Substitutions in a nanobody against a PhoP family transcriptional regulator

The target is a bacterial PhoP family transcriptional regulator, possibly a single domain of it: MSLSPTEFTLLRYFVINAGTVLSKPKILDHVWRYDFGGDVNVVESYVSYLRRKIDTGEKRLLHTLRGVGYVLREPR

The starting nanobody, numbered sequentially along the chain rather than by an antibody scheme, is: QVQLQESGGGLVQAGGSLRLSCAASGITSDDYIMAWYRQTPGKQRERIAIITSRGRTSYVDSVKGRFTISRDDAKNTMYLQMNSLIPEDTAVYYCNLLLLSSHQVNRFWGRGTQVTVSS

In silico complex, binder last:
Amino acid sequence: MSLSPTEFTLLRYFVINAGTVLSKPKILDHVWRYDFGGDVNVVESYVSYLRRKIDTGEKRLLHTLRGVGYVLREPR
Amino acid sequence: QVQLQESGGGLVQAGGSLRLSCAASGITSDDYIMAWYRQTPGKQRERIAIITSRGRTSYVDSVKGRFTISRDDAKNTMYLQMNSLIPEDTAVYYCNLLLLSSHQVNRFWGRGTQVTVSS
Repeated sequence: MSLSPTEFTLLRYFVINAGTVLSKPKILDHVWRYDFGGDVNVVESYVSYLRRKIDTGEKRLLHTLRGVGYVLREPR
Repeated sequence: QVQLQESGGGLVQAGGSLRLSCAASGITSDDYIMAWYRQTPGKQRERIAIITSRGRTSYVDSVKGRFTISRDDAKNTMYLQMNSLIPEDTAVYYCNLLLLSSHQVNRFWGRGTQVTVSS
């Protein structure tokens, strides 16, 4: 399955940091480094794109922690 | 080409232990997640544990504290140590690889190994 450059960078960032909660601003800064027009809502959009591509209907790996960020891990 | 081969399954009495192995070959990137899945007849395949290429692990609640996923980097082999087995652990266990390379994500499966836990 092919990923856009941004989708790939985002997924790789989650994999490297599996188990660690990553805030939207931290994700934005790491993945979109110099995107001054970027909104934290772009992070939500790309997490959604990744979920459709890699979270195939079994228990999710990408979890939203409302008000905090995202984490790649097994569900509790 | 990526190949995954499970071994170590068998019949064991409740309370016993087994260690599963998944030998992997053809991995072309340092960016991956390996996982153990299991499936009972009539149910969907369930992922129960993951280990990343950086050694980070995570487990579902039903196996946490009883199962340990590990990896031997030198042999490209993943293990699942299963302790305190109960009849509900009876399933076909599958090795899975999610590999990130060249702006692609690809999923690979082993053939599975049967684990049967008798009471």

All structures and effects on binding are computed, not measured, and reflect how a structure prediction model judges the interface.

Design 1. Versus the starting nanobody, D31T with S102N is predicted to bind better. In CDR1, D31 packs against the target's helical R12 and forms a salt bridge with it, whereas T31 rests on target V15. In CDR3, N102 only grazes target F8, as the serine does. Threonine's methyl group may suit the nonpolar valine well enough to offset the lost charge pair, but the two substitutions cannot be credited separately. Both are carried forward.

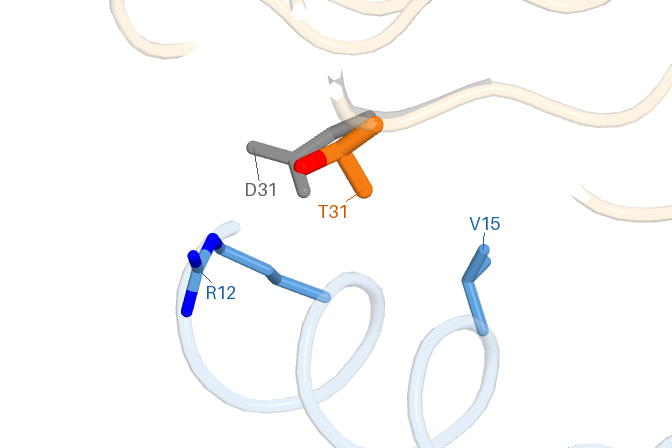
D31T beside target R12 and V15, with the old side chain in gray, the new one in orange and target residues in blue. Here and below, any dashes link polar atoms that lie close in one sampled model; the text counts only contacts that most of the models share.

Design 2. For the R56Q variant, predicted affinity stays about level with the best design so far. In CDR2, R56 lies against target N17 and A18 and hydrogen-bonds to T20 and the A18 backbone. Glutamine keeps only the packing on A18, while the binder's R54 no longer sits near the like charge of target R12. Either the arginine's hydrogen bonds add little or reduced repulsion makes up for them. R56 stays.

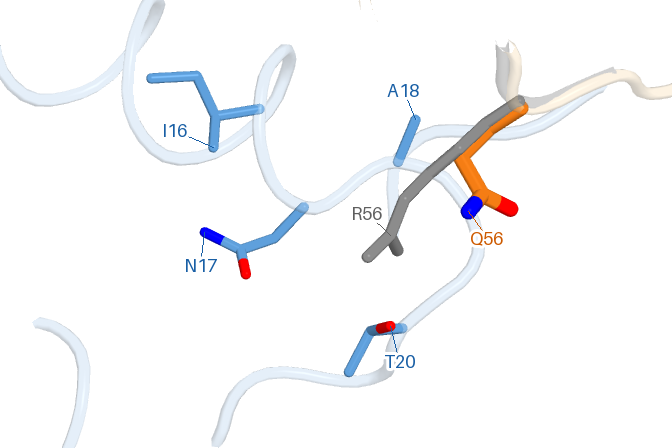
R56Q with target I16, N17, A18 and T20.

Design 3. With T52W introduced, predicted affinity falls steeply. The small T52 of CDR2 just brushes target V15 and A18, while tryptophan reaches A18, L61, L72 and R73. The binder's L100 gains contact with V15, but its I33 comes off L72 and its R56 stops packing on N17 and A18. The bulky ring probably makes its contacts at the expense of its neighbors' fit, and it is not kept.

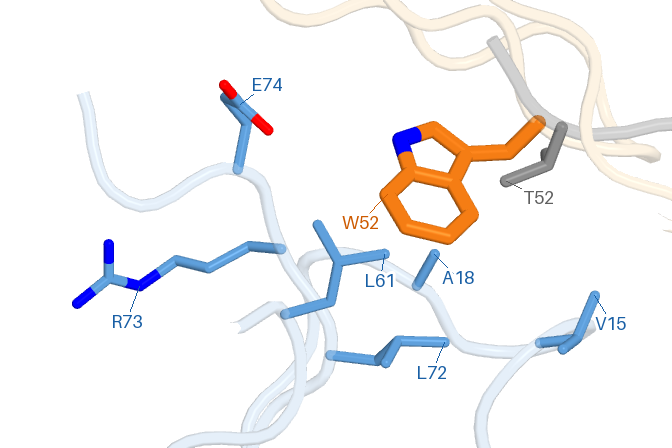
T52W among target V15, A18, L61 and L72 to E74.

Design 4. Under S58N, interaction with the target is predicted to be disfavored. Like the serine it replaces in CDR2, asparagine packs on the target's R73 and E74 loop residues and hydrogen-bonds to the E74 backbone. The visible difference is nearby, where the binder's framework residue V60 loses its contact with E74. Serine may be the size that lets this stretch of the binder lie properly against the loop, and it stays.

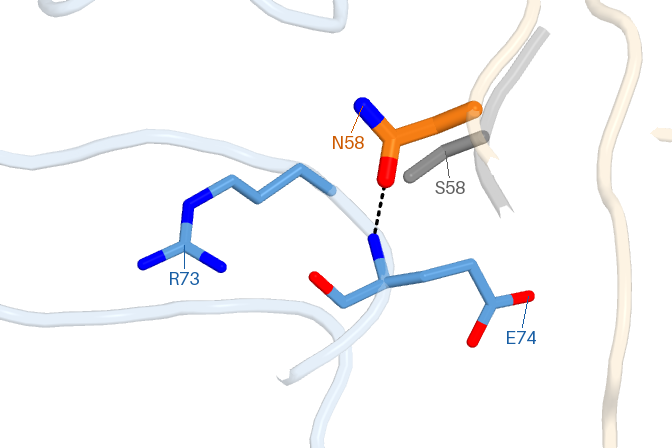
S58N next to target R73 and E74.

Design 5. For R56H with S58Q, engagement with the target is expected to weaken. H56 keeps the hydrogen bond to the target's A18 backbone and packs on A18 and G19, but gives up N17 and T20. Q58 reproduces the serine's contacts, yet the binder's V60 again leaves target E74. The resemblance to design 4 points toward position 58, although histidine may share the blame. Neither is kept.

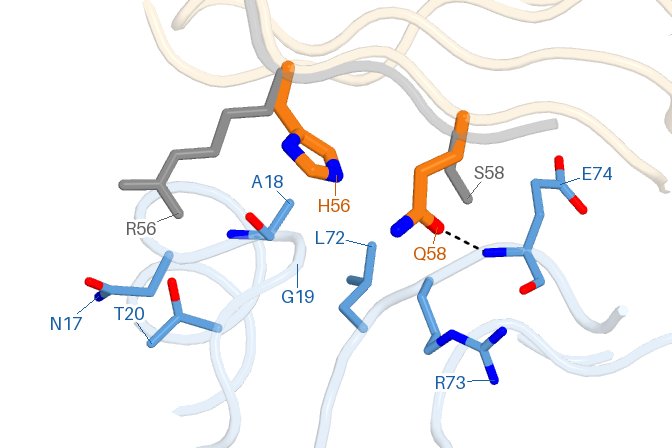
R56H and S58Q with target N17 to T20 and L72 to E74.

Design 6. Versus the best design so far, H103R is predicted to bind about equally well. Both side chains at this CDR3 position pack on target P5 and F8, and the backbone hydrogen bond to target L3 persists. Elsewhere, the binder's R56 gains a hydrogen bond to the target's I16 backbone, and its V105 stops packing on M1. A bond between backbones needs no particular side chain, which may explain the tolerance. H103 remains.

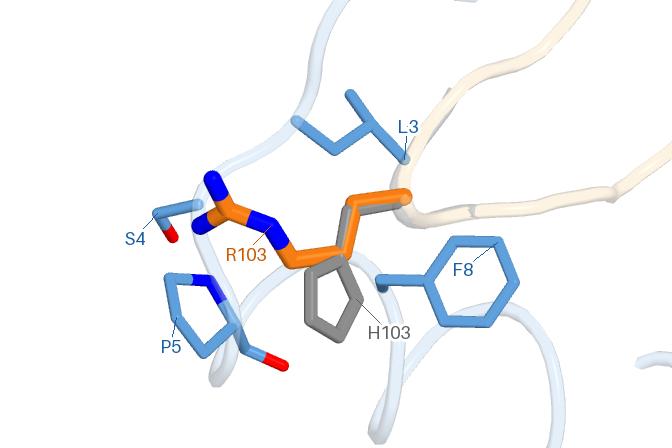
H103R beside target L3, S4, P5 and F8.

Design 7. For the variant combining I50L and L100I, predicted affinity drops sharply. In CDR2, I50 packs on target L61 and E74, but leucine reaches only E74. In CDR3, isoleucine keeps L100's contacts with target F8 and L11 while trading R12 for V15. New hydrogen bonds from the binder's R47 and R56 to the target backbone do not rescue the design. Both substitutions preserve size and hydrophobicity, so branching probably matters at one or both sites. The pair is dropped.

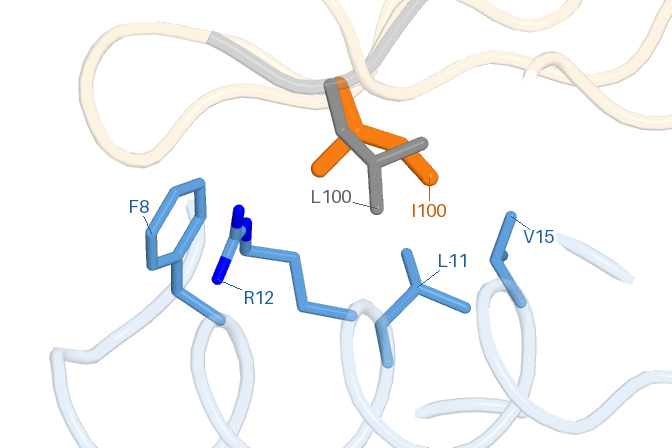
L100I against target F8, L11, R12 and V15.

Design 8. With I50L and T52L introduced, predicted affinity is far lower. No reliable binding pose emerges, so there are no new contacts to compare with I50's packing on target L61 and E74 or T52's light touch on V15 and A18. Each position has already changed in a design that fares badly, and either could be responsible here. Neither leucine is kept.

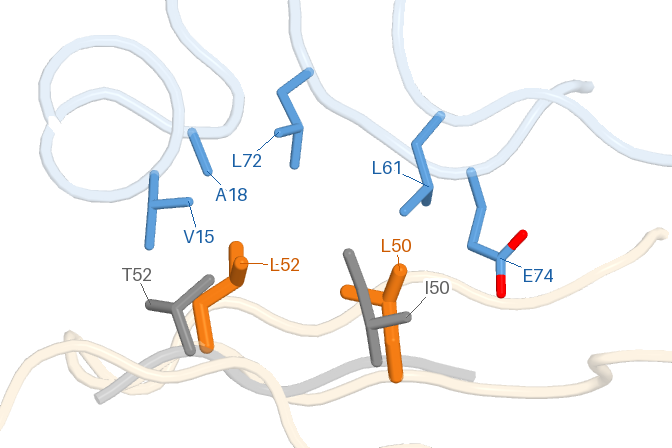
I50L and T52L with target V15, A18, L61, L72 and E74.

Design 9. Under Y59F with Q104R, the modelled interaction is essentially unaffected. Position 59 in CDR2 skims target E74 and P75 with or without its hydroxyl, and position 104 in CDR3 packs on target M1 as either residue. The binder's T52 gains packing on V15, while V105 stops packing on M1 and L11 and N106 loses its hydrogen bond to M1. These contacts seem to be dispensable or to balance out. The best design so far is unchanged.

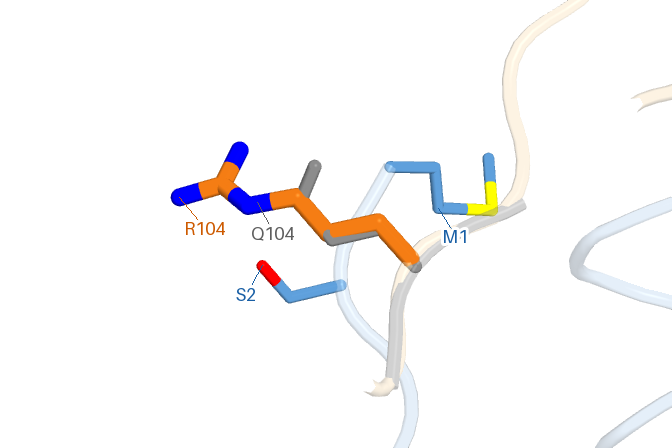
Q104R near target M1 and S2.

Design 10. The T52I variant's engagement with the target is expected to weaken greatly. Isoleucine turns threonine's glancing contact with target V15 and A18 into real packing, which looks attractive in isolation. However, the binder's R56 stops packing on A18 and its S58 on R73, and moving R54 away from target R12 does not compensate. As with tryptophan, a larger nonpolar group appears to unsettle the rest of CDR2, and losing the hydroxyl may also matter. T52 stays.

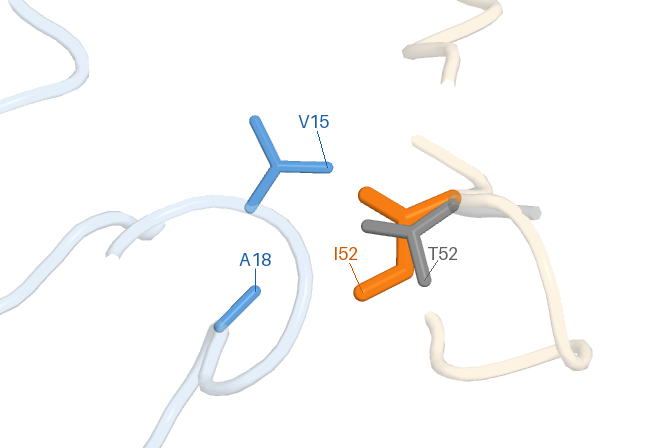
T52I beside target V15 and A18.

Design 11. Versus the best design so far, the combination of I50L, Y59P and L100T is predicted to bind far worse, and the complex cannot be modelled with confidence. Threonine offers less nonpolar surface than L100 for target F8, L11 and R12, proline could distort the CDR2 backbone, and I50L recurs from other poor designs. Any of these could contribute, and all are discarded.

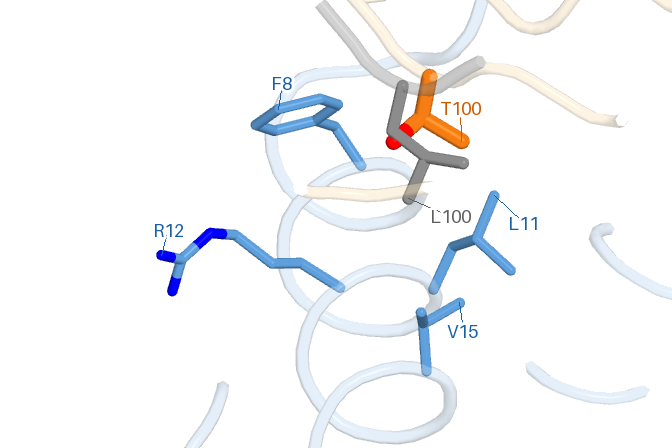
L100T with target F8, L11, R12 and V15.

Design 12. For the S58G variant, predicted affinity falls. Glycine loses the serine's hydrogen bond to the target's E74 backbone and its packing on R73, leaving only faint contact with E74. The binder's V60 also comes off E74, and its R56 off N17. Smaller and larger replacements have now both lost the V60 contact, which supports the idea that serine fits this spot closely. It is retained.

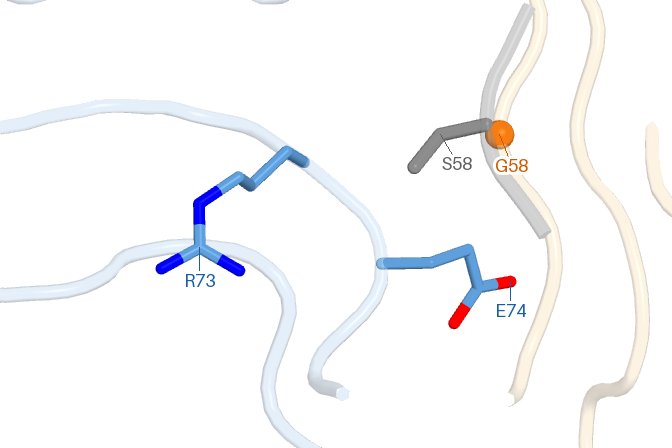
S58G next to target R73 and E74.

Design 13. With T52I, Y59W and Q104R introduced, predicted affinity falls steeply. I52 packs on target A18, W59 finds no lasting contact, and R104 leaves M1 and merely grazes F8. The binder's V105 picks up F8, but its I33 loses L72 and its R56 loses N17. T52I alone produces a large loss in design 10, so it could account for this result, leaving the other two substitutions hard to judge. None is kept.

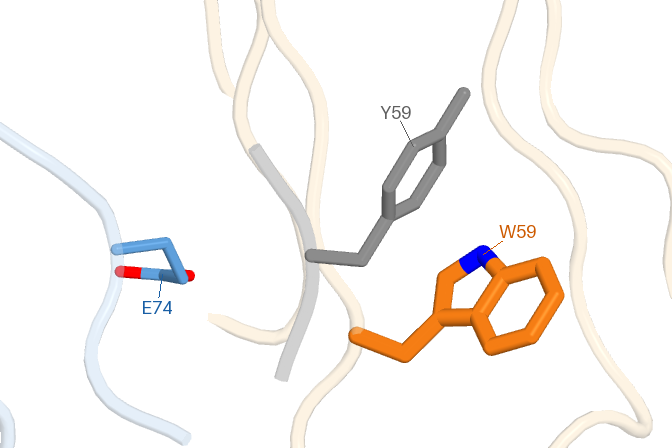
Y59W near target E74.

Design 14. Under I50F, interaction with the target is predicted to be favored. Phenylalanine keeps the isoleucine's contacts with target L61 and E74 and extends to A18, R73 and the strand residue L72. The binder's T52 now packs on V15, and its R56 gains a hydrogen bond to the I16 backbone. Tryptophan at position 52 reaches much the same patch but displaces its neighbors. From position 50, a ring seems to cover these nonpolar surfaces without that cost. I50F is carried forward.

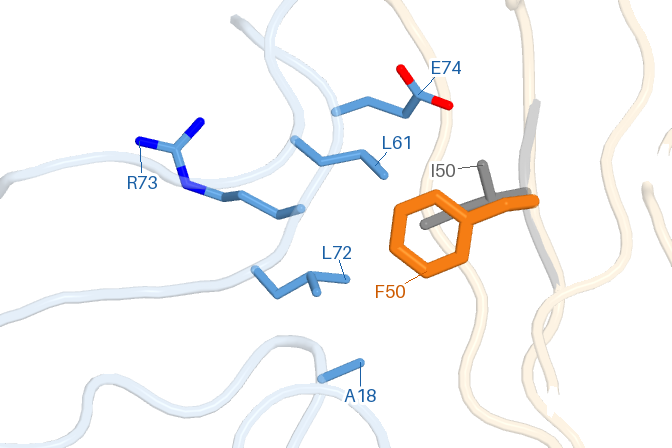
I50F among target A18, L61, L72, R73 and E74.

Design 15. For F50I with S101P and Q104E, engagement with the target is expected to weaken greatly. Restoring I50 gives up target A18, L72 and R73. In CDR3, P101 loses serine's slight contact with target F8, while E104 stays as peripheral as the glutamine. The binder's V105 and N106 lose the same contacts with M1 and L11 as in design 9, where predicted binding holds steady, so those are an incomplete explanation. Proline may constrain the loop next to L100, but its effect is not isolated. The best design so far keeps F50.

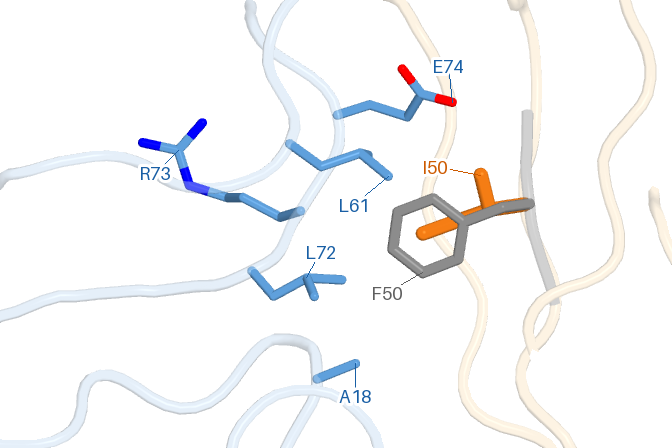
F50I with target A18, L61, L72, R73 and E74.

Design 16. Versus the best design so far, F50I with R56Y and L98M is predicted to bind better. Position 50 again touches only target L61 and E74. Y56 gives up the arginine's hydrogen bonds to the target's I16 to T20 segment and packs on A18, G19 and R73. Position 98 in CDR3 makes no stable target contact as either residue. The binder's R107 gains a hydrogen bond to the target's I54 backbone, while T52 and V105 lose some packing. Tyrosine plausibly takes over part of the surface that F50 covers, although an indirect effect of M98 cannot be excluded. All three substitutions are carried forward.

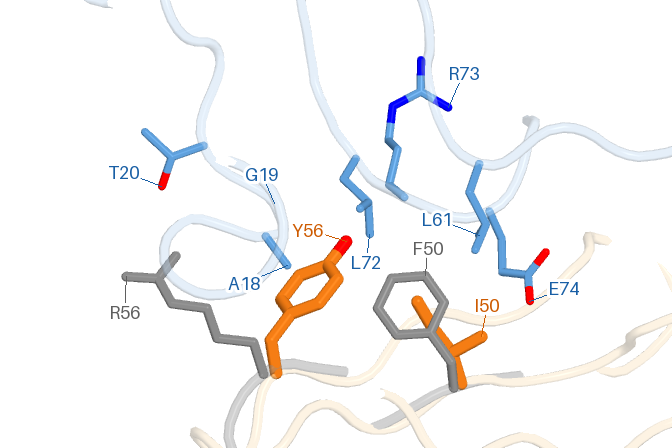
R56Y and F50I with target A18 to T20, L61 and L72 to E74.

Design 17. For the variant with Y59R, L100N and R107V, predicted affinity drops sharply, and no dependable pose is found. Asparagine puts a polar amide where L100 meets target F8, L11 and R12. Valine cannot make a side-chain hydrogen bond to the target's I54 backbone as arginine can, and R59 adds charge at the edge of the interface. Losing the leucine is a plausible cause, but the effects cannot be separated. None is kept.

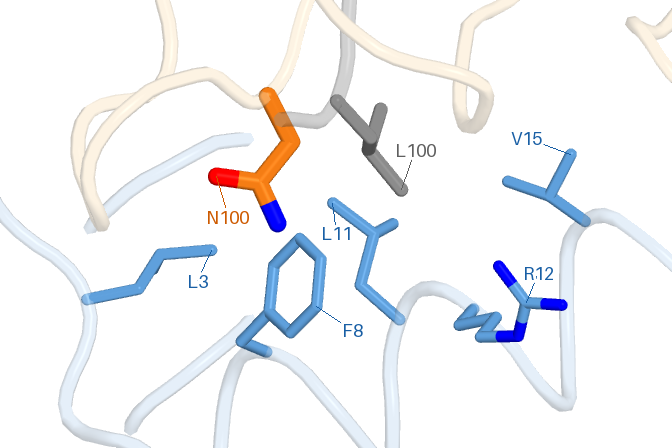
L100N with target L3, F8, L11, R12 and V15.

The best design overall is design 16. It differs from the start by D31T, R56Y, L98M and S102N, is predicted to bind far better, and has a confidently modelled interface.

Its sequence is: QVQLQESGGGLVQAGGSLRLSCAASGITSDTYIMAWYRQTPGKQRERIAIITSRGYTSYVDSVKGRFTISRDDAKNTMYLQMNSLIPEDTAVYYCNLMLLSNHQVNRFWGRGTQVTVSS

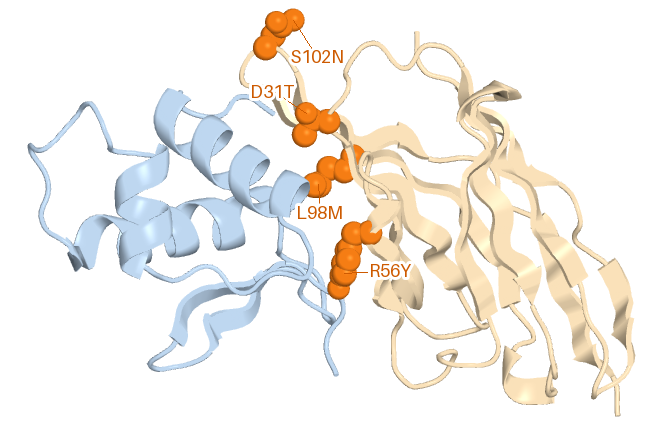
The whole final complex, with the target in pale blue, the binder in pale orange and the side chains that differ from the start as orange spheres.

The predictions favor a binder that covers the target's helical face from F8 to I16 with well-fitted, largely nonpolar contacts. Binder L100 lies on F8, L11 and R12, T31 and I33 meet V15, and R54 packs on I16. A salt bridge from position 31 to target R12 appears unnecessary. Leucine is the safest choice at 100, since every design replacing it fares much worse, though always alongside other substitutions.

Around target A18 and R73, the predictions favor an aromatic ring, supplied either by F50 or, in the final design, by Y56 with isoleucine at 50. The two rings are untested together. Their neighbors do best as small hydroxyl-bearing residues, with threonine at 52 and serine at 58, where it hydrogen-bonds to the target's E74 backbone.

The remaining anchors are present from the start. Framework residues E46 and R47 form salt bridges with target K59 and E74, while V60 and D61 pack against the target's loops. In CDR3, positions 103 and 105 pair their backbones with target L3 and M1, and R107 hydrogen-bonds to the I54 backbone. Arginine at 103 is tolerated, as is F59 combined with R104.

The predictions argue against larger hydrophobic residues at 52 and against replacing S58. With less certainty, because they appear only in combinations, they also disfavor leucine at 50 and proline at 59 or 101. Added packing seems to help only when the surrounding residues still fit the target.